Scientist: The target is uncharacterized protein R07B1.6 from Caenorhabditis elegans: MHLFFAHILAVSIVVRITDSCAATSGTTTTTIAPTTCTTCTTDLIGIVTGNDGDMTPTSAITADANGCSVITYTCERTPVVATDVVLITFYSDSQNPTDVGTENGVGTANVVMNCVNGQWVKEGIVINDVECQIIT

The starting antibody Fv, numbered sequentially along each chain (H: heavy, L: light, target unprefixed), is: VH: QITLKESGPTLVKPTQTLTLTCTVSGFSLTRYSVNWIRQPPGKALEWLGVIYNKDFKFYNAAFMSRLTITKDNSKNQVVLTMNNMDPVDTATYYCARFPGAGPYFYFAYWGQGTLVTVSS VL: DIQMTQSPSSLSASVGDRVTITCKASQDISYYLAWYQQKPGKAPKLLIYDASNRYTGVPDRFSGSGYGTDFTFTISSLQPEDIATYFCQQDEELPWTFGQGTKLEIK

Co-folded model of the target and the binder:
């Protein structure tokens, strides 16, 4: 059994966009609107089912140090079985299966994504689907 | 309707290699795993191994040195190969499947089984 | 490997009797336990999963209970068609293992 531990690459690219309408007097103010990093919801992620071992992962949205949303999907049996081989796969489009990657674990596996411009992002790529699979 | 059916020889001589085929219908081997389980006469069932949709294989360590499970998704076939058969390997051999998606490792669908006798 | 030990190994009962079979796991398996019925010459039939849930189509006279290491399977009112061997299986960890079975006969 080859076990892959999840490498959480929290690439928190925080583009601070403050929207500041200034009357024009020869000065242009570029406004960064950080609200687009707090608008992501779980509805943006589809849960893949239909393969053997597939289950619905749990999810939690938290904030990073800059106040931007972070979602963690957790894949595990309840109660946890410490010897389970667990896979959590994240996709840009599960219907056209170009995998972005897989996080593996023993007993549990997680994937962490950052809200960027209203979309969940991992390693610079928009993620739209997640698959939680217990192999054993 | 989900079905599994075992086929192969019913009599094997000691030291020979057993090859059994499980032919499935009503589900895809690209989505579901298939298990091999045997039952010696009058004894408990023994799980032998599983082949998963993504080509993972797991074997019971007690049989691992002589056991190979392979599949052909396009033919809907899963093949058990067991080397160096001995009279103690006389058993009914089943292929079986889990109930469906989810972390459920009990067997809802079984083939009818095939008795393999290992005898001189 | 997790050993599954059943008691009794055989039993005889009359139609209408309440029948109880036990299964003990060699370690804590929480509720990851199933019960099967096997009639002579037939493949096993799944009856109970997750220790206490009846599988689809299983009559309500069959029930299961337990958590951890000690599990019980009950037939509330024995019927003539219940002549079979009954056995448990743990589905917590590999290798998945089975009890040796309890042969049930009608007096």
């Amino acid at each position: 059994m080859h076990l892959f531990f999840a490498h959480i690459l929290a690439v928190s690219i925080v583009v601070r966009i403050t929207d500041s309408c200034a009357a024009t007097s020869g000065t242009t103010t570029t406004t960064i609107a950080p609200t687009t990093c707090t608008t992501c919801t779980t509805d943006l992620i589809g849960i893949v089912t239909g393969n053997d071992g597939d289950m619905t992962p749990t999810s939690a949205i938290t904030a990073d140090a800059n106040g931007c949303s972070v979602i963690t999907y957790t894949c595990e049996r309840t109660p946890v079985v410490a010897t389970d081989v667990v896979l959590i796969t994240f996709y840009s489009d599960s219907q056209n299966p170009t995998d972005v990657g897989t996080e593996n674990g023993v007993g549990t596996a997680n994937v962490v994504m950052n809200c960027v411009n209203g979309q969940w992002v991992k390693e610079g790529i928009v993620i739209n689907d997640v698959e939680c699979q217990i192999i054993t | 309707q989900i079905t599994l059916k075992e086929s192969g020889p019913t009599l094997v001589k000691p030291t020979q290699t057993l090859t059994l085929t499980c032919t499935v219908s009503g589900f895809s081997l690209t989505r579901y795993s298939v298990n091999w389980i045997r039952q010696p006469p009058g004894k408990a069932l023994e799980w032998l191994g599983v082949i998963y949709n993504k080509d993972f294989k797991f074997y019971n360590a007690a049989f691992m040195s002589r056991l190979t499970i392979t599949k052909d998704n396009s033919k809907n076939q899963v093949v058990l190969t067991m080397n160096n058969m001995d009279p103690v390997d006389t058993a009914t051999y089943y292929c079986a499947r889990f109930p469906g998606a989810g972390p459920y490792f009990y067997f809802a669908y079984w083939g009818q089984g095939t008795l393999v006798t290992v005898s001189s | 490997d997790i050993q599954m030990t059943q008691s009794p190994s055989s039993l005889s009962a009359s139609v209408g009797d309440r029948v109880t079979i036990t299964c003990k796991a060699s370690q804590d398996i929480s509720y990851y336990l199933a019960w099967y019925q096997q009639k002579p010459g037939k493949a096993p039939k799944l009856l109970i999963y997750d220790a206490s849930n009846r599988y689809t189509g299983v009559p309500d006279r069959f029930s299961g209970s337990g958590y951890g290491t000690d599990f019980t399977f009950t037939i509330s009112s024995l019927q003539p068609e219940d002549i079979a061997t009954y056995f448990c299986q743990q589905d917590e960890e590999l290798p998945w293992t089975f009890g040796q079975g309890t042969k049930l006969e009608i007096k």

All structures and effects on binding here are computed, with none measured.

How does the candidate H:Y52W/H:K54R/L:Y32F/L:E92Y fare?

Colleague: It scores above the start and becomes the baseline. In CDR-H2, H:W52 keeps the contacts with I135 and adds D52 and G53. H:R54 hydrogen-bonds to T89 and Y91 and forms a salt bridge with E131, where lysine had no stable partner. L:F32 loses tyrosine's hydrogen bonds to the T78 and P79 backbone but still lies against R77, P79 and V81, while L:Y92 preserves the contacts with R77 and V81. This candidate alone cannot tell us which change helps.

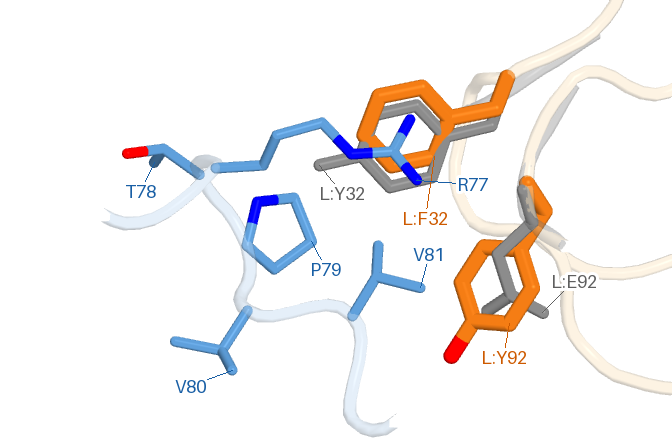
L:Y32F and L:E92Y are shown near R77, P79 and V81, with old side chains gray, new ones orange and target residues blue. In every panel, a dashed line is a polar contact in that particular model; the text counts only contacts that most of the models share.

Scientist: What about H:F98Y/H:G100K/H:G102Y/L:E93Y?

Colleague: Predicted binding is reduced. In CDR-H3, H:Y102 loses glycine's backbone hydrogen bond with D54, and H:Y98 and H:K100 only graze the target. L:Y93 still touches T83 but no longer hydrogen-bonds to it. Either lost bond could contribute.

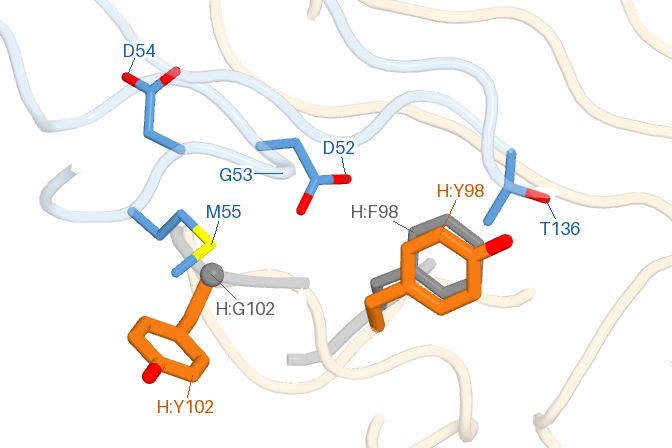
H:G102Y and H:F98Y are shown with D52, G53, D54, M55 and T136.

Scientist: And L:Y92F, in CDR-L3?

Colleague: It is predicted to be tolerated, with no gain, so the baseline stays. The bond to R77 uses the binder's backbone and either ring rests on V81, so the hydroxyl seems dispensable.

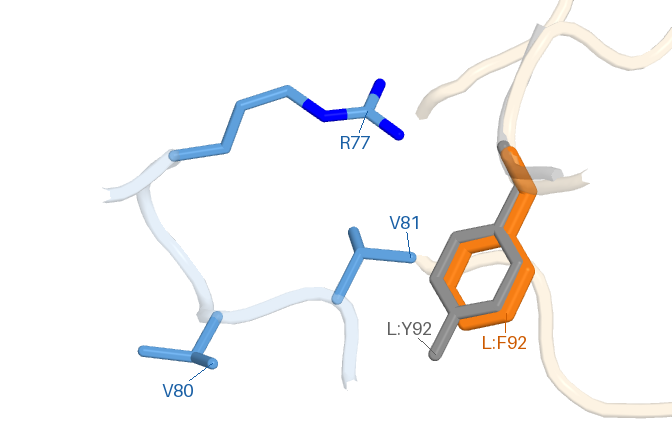
L:Y92F is shown beside R77, V80 and V81.

Scientist: What does H:D55G do?

Colleague: Predicted binding is unchanged. Neither residue has a lasting target contact. Neighboring H:R54 loses its links to Y91 and E131, which suggests they are not essential.

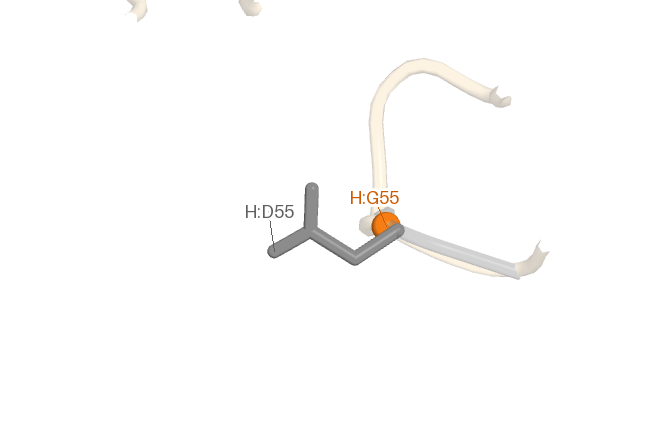
H:D55G is shown with no target residue close enough to draw.

Scientist: How about L:S30W, in CDR-L1?

Colleague: It scores level with the baseline. Tryptophan rests on P79, which serine only skims. Elsewhere, H:R31 trades N51 for G50, and H:R54 loses its hydrogen bonds to T89 and Y91.

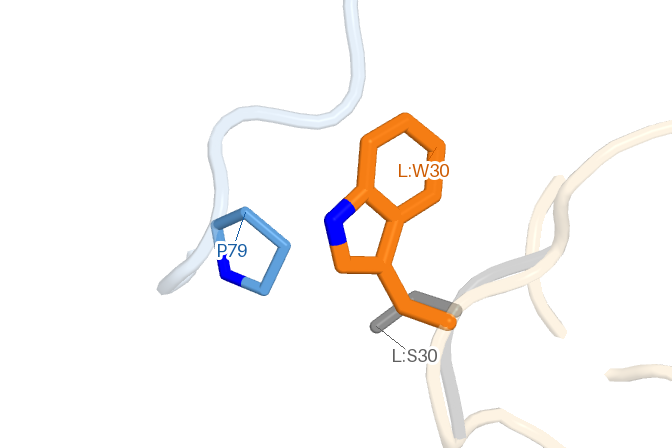
L:S30W is shown next to P79.

Scientist: What happens with H:T30H/H:G100S/L:S30L/L:F32W?

Colleague: That candidate scores far below the baseline. Both heavy-chain positions stay marginal, and L:L30 gains contact with P79. However, L:W32 keeps only R77, losing P79 and V81, and L:Y31 lets go of T78 and P79. Tryptophan may be too bulky here, though its effect is not isolated.

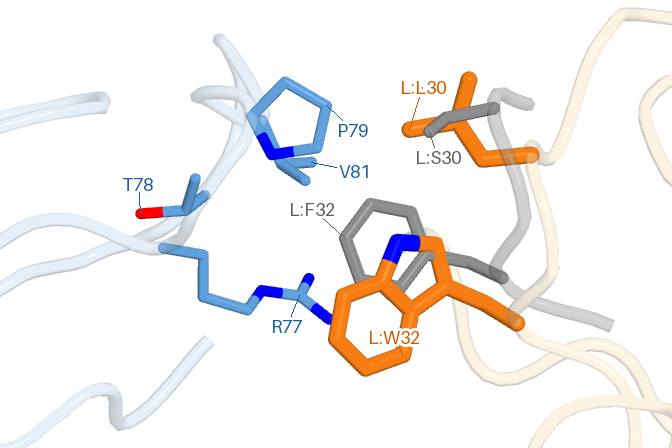
L:F32W and L:S30L are shown with R77, T78, P79 and V81.

Scientist: And H:F98N?

Colleague: Predicted binding stays about the same. Asparagine hydrogen-bonds to D52, which phenylalanine hardly reaches. The bond may only repay the cost of taking polar groups out of water.

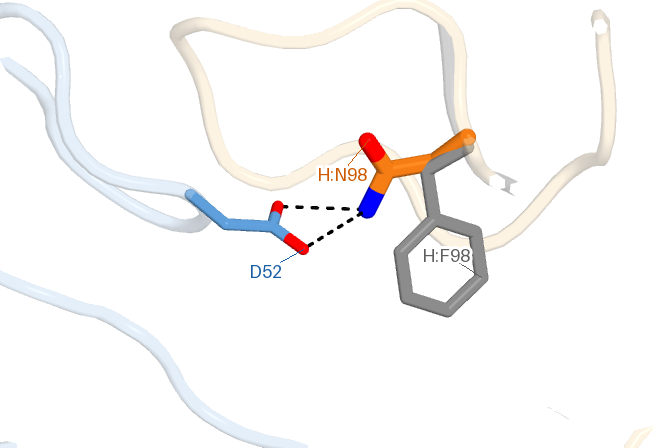
H:F98N is shown beside D52.

Scientist: What about H:A101G, also in CDR-H3?

Colleague: It is expected to help, and it joins the baseline. Alanine brushes G50, N51, G53 and D54, and glycine brushes only D54, so no new contact explains the gain. Removing the methyl group may relieve crowding or let the loop bend more comfortably.

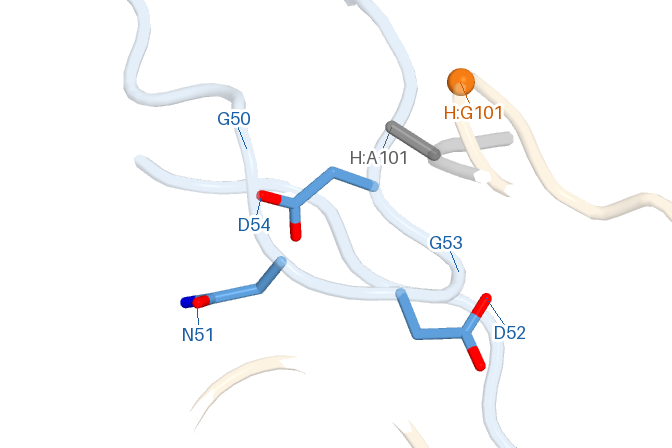
H:A101G is shown along the target stretch from G50 to D54.

Scientist: How does H:G101Y/L:F32Q/L:E93L/L:L94Y compare?

Colleague: It is predicted to be severely damaging. H:Y101 gains contacts with T49 and G50, L:L93 trades T83 for V81, and L:Y94 stays on T136. L:Q32 hydrogen-bonds to R77 but gives up the ring's packing against R77, P79 and V81, and H:F105 also loses R77. Losing that aromatic cover is a plausible cause, though any of the changes could contribute.

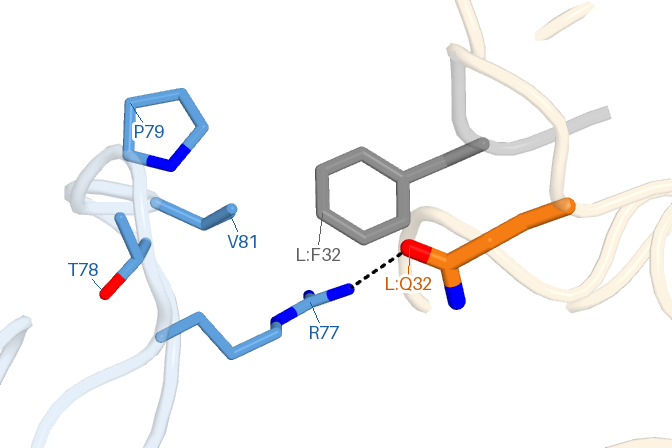
L:F32Q is shown with R77, T78, P79 and V81.

Scientist: What does H:P103A do?

Colleague: This change is expected to hurt. Proline sits against M55, R77 and I134, whereas alanine no longer reaches M55. The ring probably supplies nonpolar surface and may also brace CDR-H3.

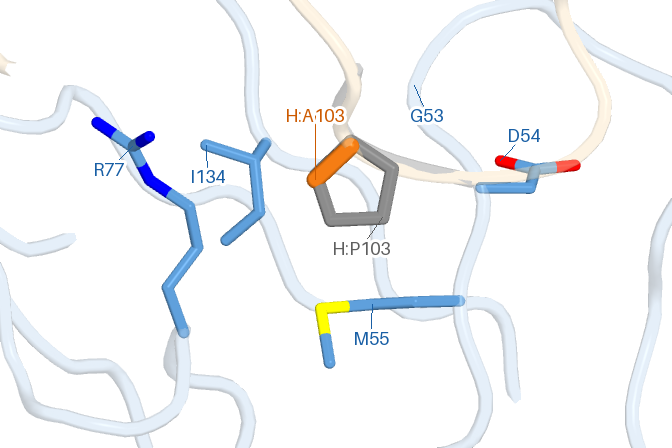
H:P103A is shown near M55, R77 and I134.

Scientist: And L:F32Y, restoring the starting residue?

Colleague: It scores below the baseline. Tyrosine keeps the same packing partners and regains the hydrogen bonds to the T78 and P79 backbone, while H:R54 loses its bond to T89 and L:E93 its packing against T83. This isolates a preference for phenylalanine. Perhaps fitting and desolvating the hydroxyl costs more than its bonds return.

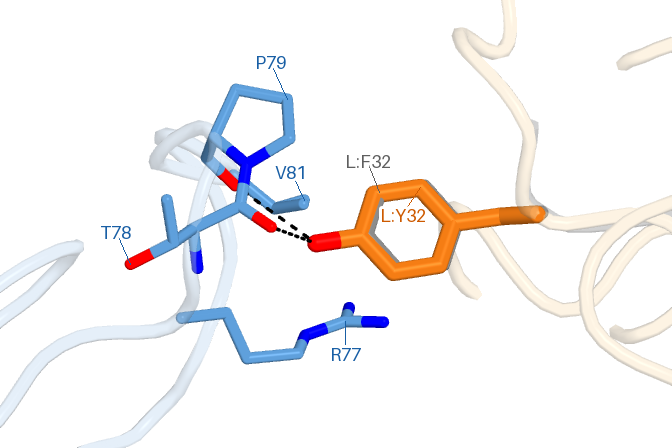
L:F32Y is shown beside R77, T78, P79 and V81.

Scientist: What about H:R31Q, in CDR-H1?

Colleague: The change is predicted to be neutral. The hydrogen bond to N51 goes, but the backbone-to-backbone bond with D52 survives, as it needs no arginine side chain.

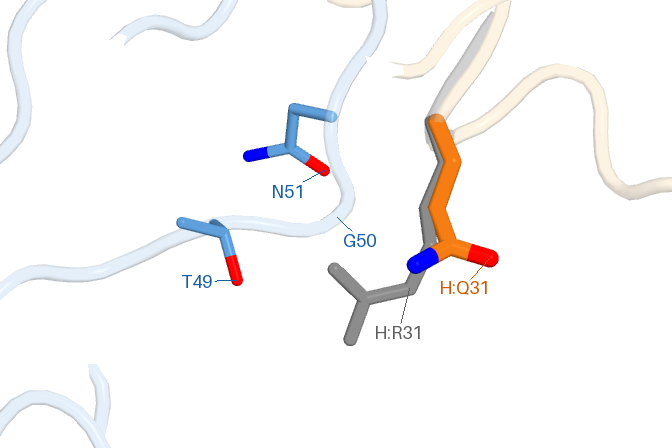
H:R31Q is shown with T49, G50 and N51.

Scientist: How does H:W52N fare?

Colleague: Predicted binding is slightly improved, making this the baseline. Tryptophan lies against D52, G53 and I135 and, by this stage, bonds to the T136 backbone, while asparagine only grazes I135. H:N53 gains packing against N51 and H:R54 against L87, although H:F58 loses V85. The smaller residue may let its neighbors settle closer.

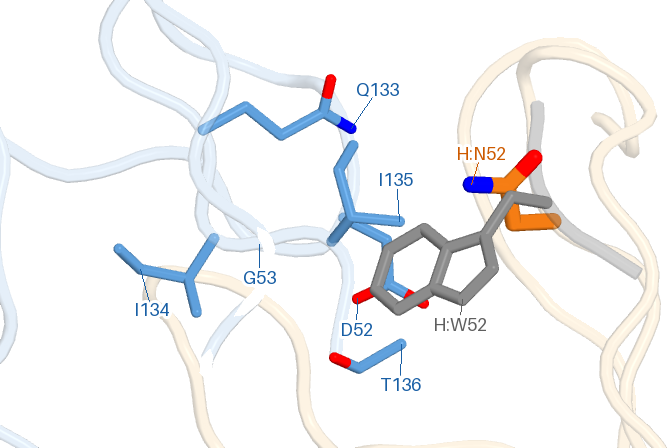
H:W52N is shown near D52, G53, I135 and T136.

Scientist: And L:E93N?

Colleague: It scores about even with the baseline. Asparagine loses the packing against T83 but keeps the hydrogen bond, so a negative charge appears unnecessary.

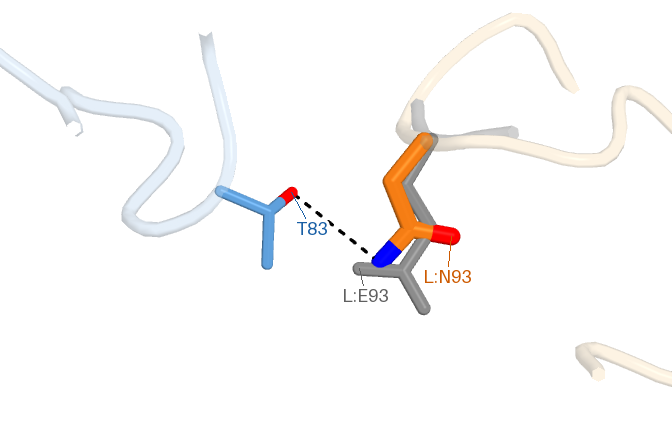
L:E93N is shown next to T83.

Scientist: What happens with L:S30D?

Colleague: Predicted binding is unchanged. Aspartate makes fuller contact with P79 than serine does, but as with tryptophan, no benefit follows.

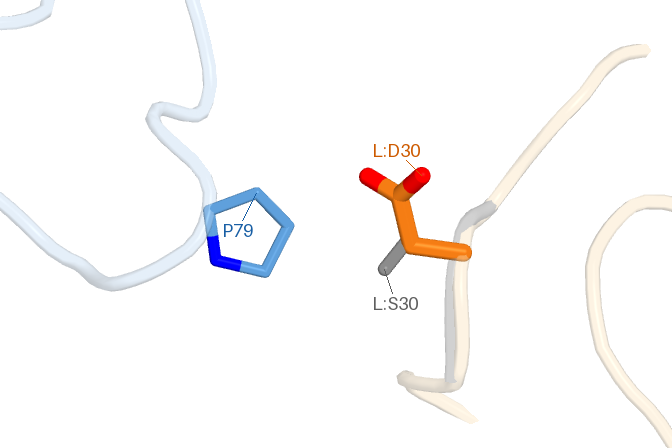
L:S30D is shown beside P79.

Scientist: How about H:S33V?

Colleague: It is expected neither to help nor to hurt. Valine keeps the backbone bond to D52 and replaces serine's side-chain bond with packing. Contacts elsewhere are both gained and lost, and may balance out.

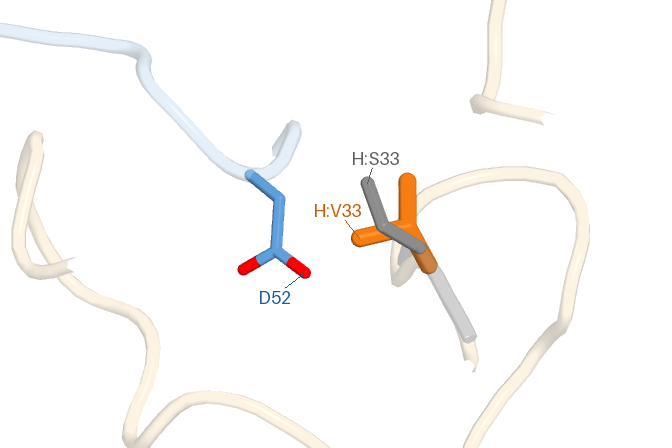
H:S33V is shown with D52.

Scientist: And L:Y31D?

Colleague: It is predicted to be tolerated, with no advantage. Tyrosine bonds to the T78 backbone and lies against T78 and P79, whereas aspartate has no stable partner. The contacts do not explain why that loss costs so little.

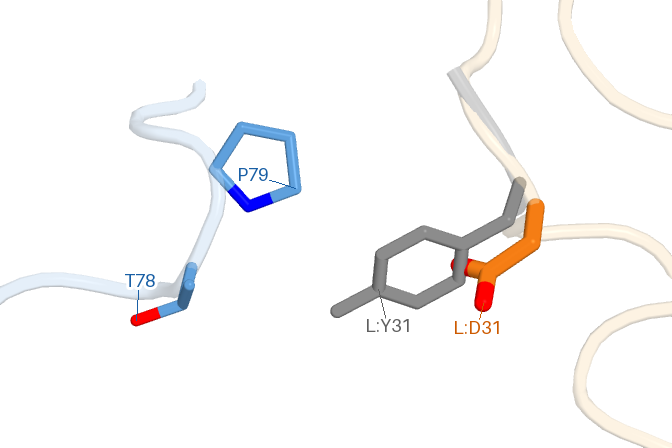
L:Y31D is shown near T78 and P79.

Scientist: Which design is best overall?

Colleague: The one carrying H:Y52N/H:K54R/H:A101G/L:Y32F/L:E92Y, which scores far above the start and has a confidently predicted interface: VH: QITLKESGPTLVKPTQTLTLTCTVSGFSLTRYSVNWIRQPPGKALEWLGVINNRDFKFYNAAFMSRLTITKDNSKNQVVLTMNNMDPVDTATYYCARFPGGGPYFYFAYWGQGTLVTVSS VL: DIQMTQSPSSLSASVGDRVTITCKASQDISYFLAWYQQKPGKAPKLLIYDASNRYTGVPDRFSGSGYGTDFTFTISSLQPEDIATYFCQQDYELPWTFGQGTKLEIK

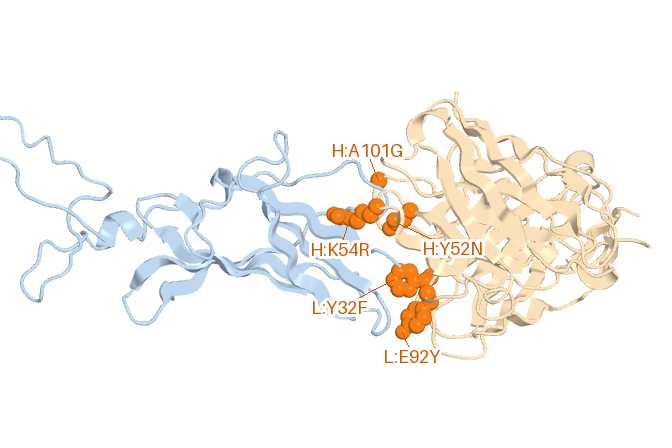
The whole final complex is shown with the target pale blue, the binder pale orange and side chains that differ from the start as orange spheres.

Scientist: What does this target want from a binder?

Colleague: The predictions favor well-fitted nonpolar rings around R77. The clearest cases are L:F32, which also meets P79 and V81, and H:P103, which also meets M55 and I134. H:F56, H:F58 and H:F105 cover the stretch from I134 to T136, though no candidate varies them. Small residues are preferred at two sites, with H:G101 favored over alanine and H:N52 slightly favored over tryptophan.

H:R31 and H:S33 hold D52 through their backbones, as L:Y92 holds R77, and each accepts another side chain. H:R54 reaches L87, E131 and Q133, but its own contribution is not isolated. At L:E93, either glutamate or asparagine serves as a polar partner for T83.

The predictions argue against adding a hydroxyl to L:F32 or trimming H:P103 to alanine. Less certainly, because the changes come in groups, they disfavor tryptophan or glutamine in place of L:F32 and bulky replacements for the CDR-H3 glycines. An extra hydrogen bond or contact does not by itself mean better predicted binding.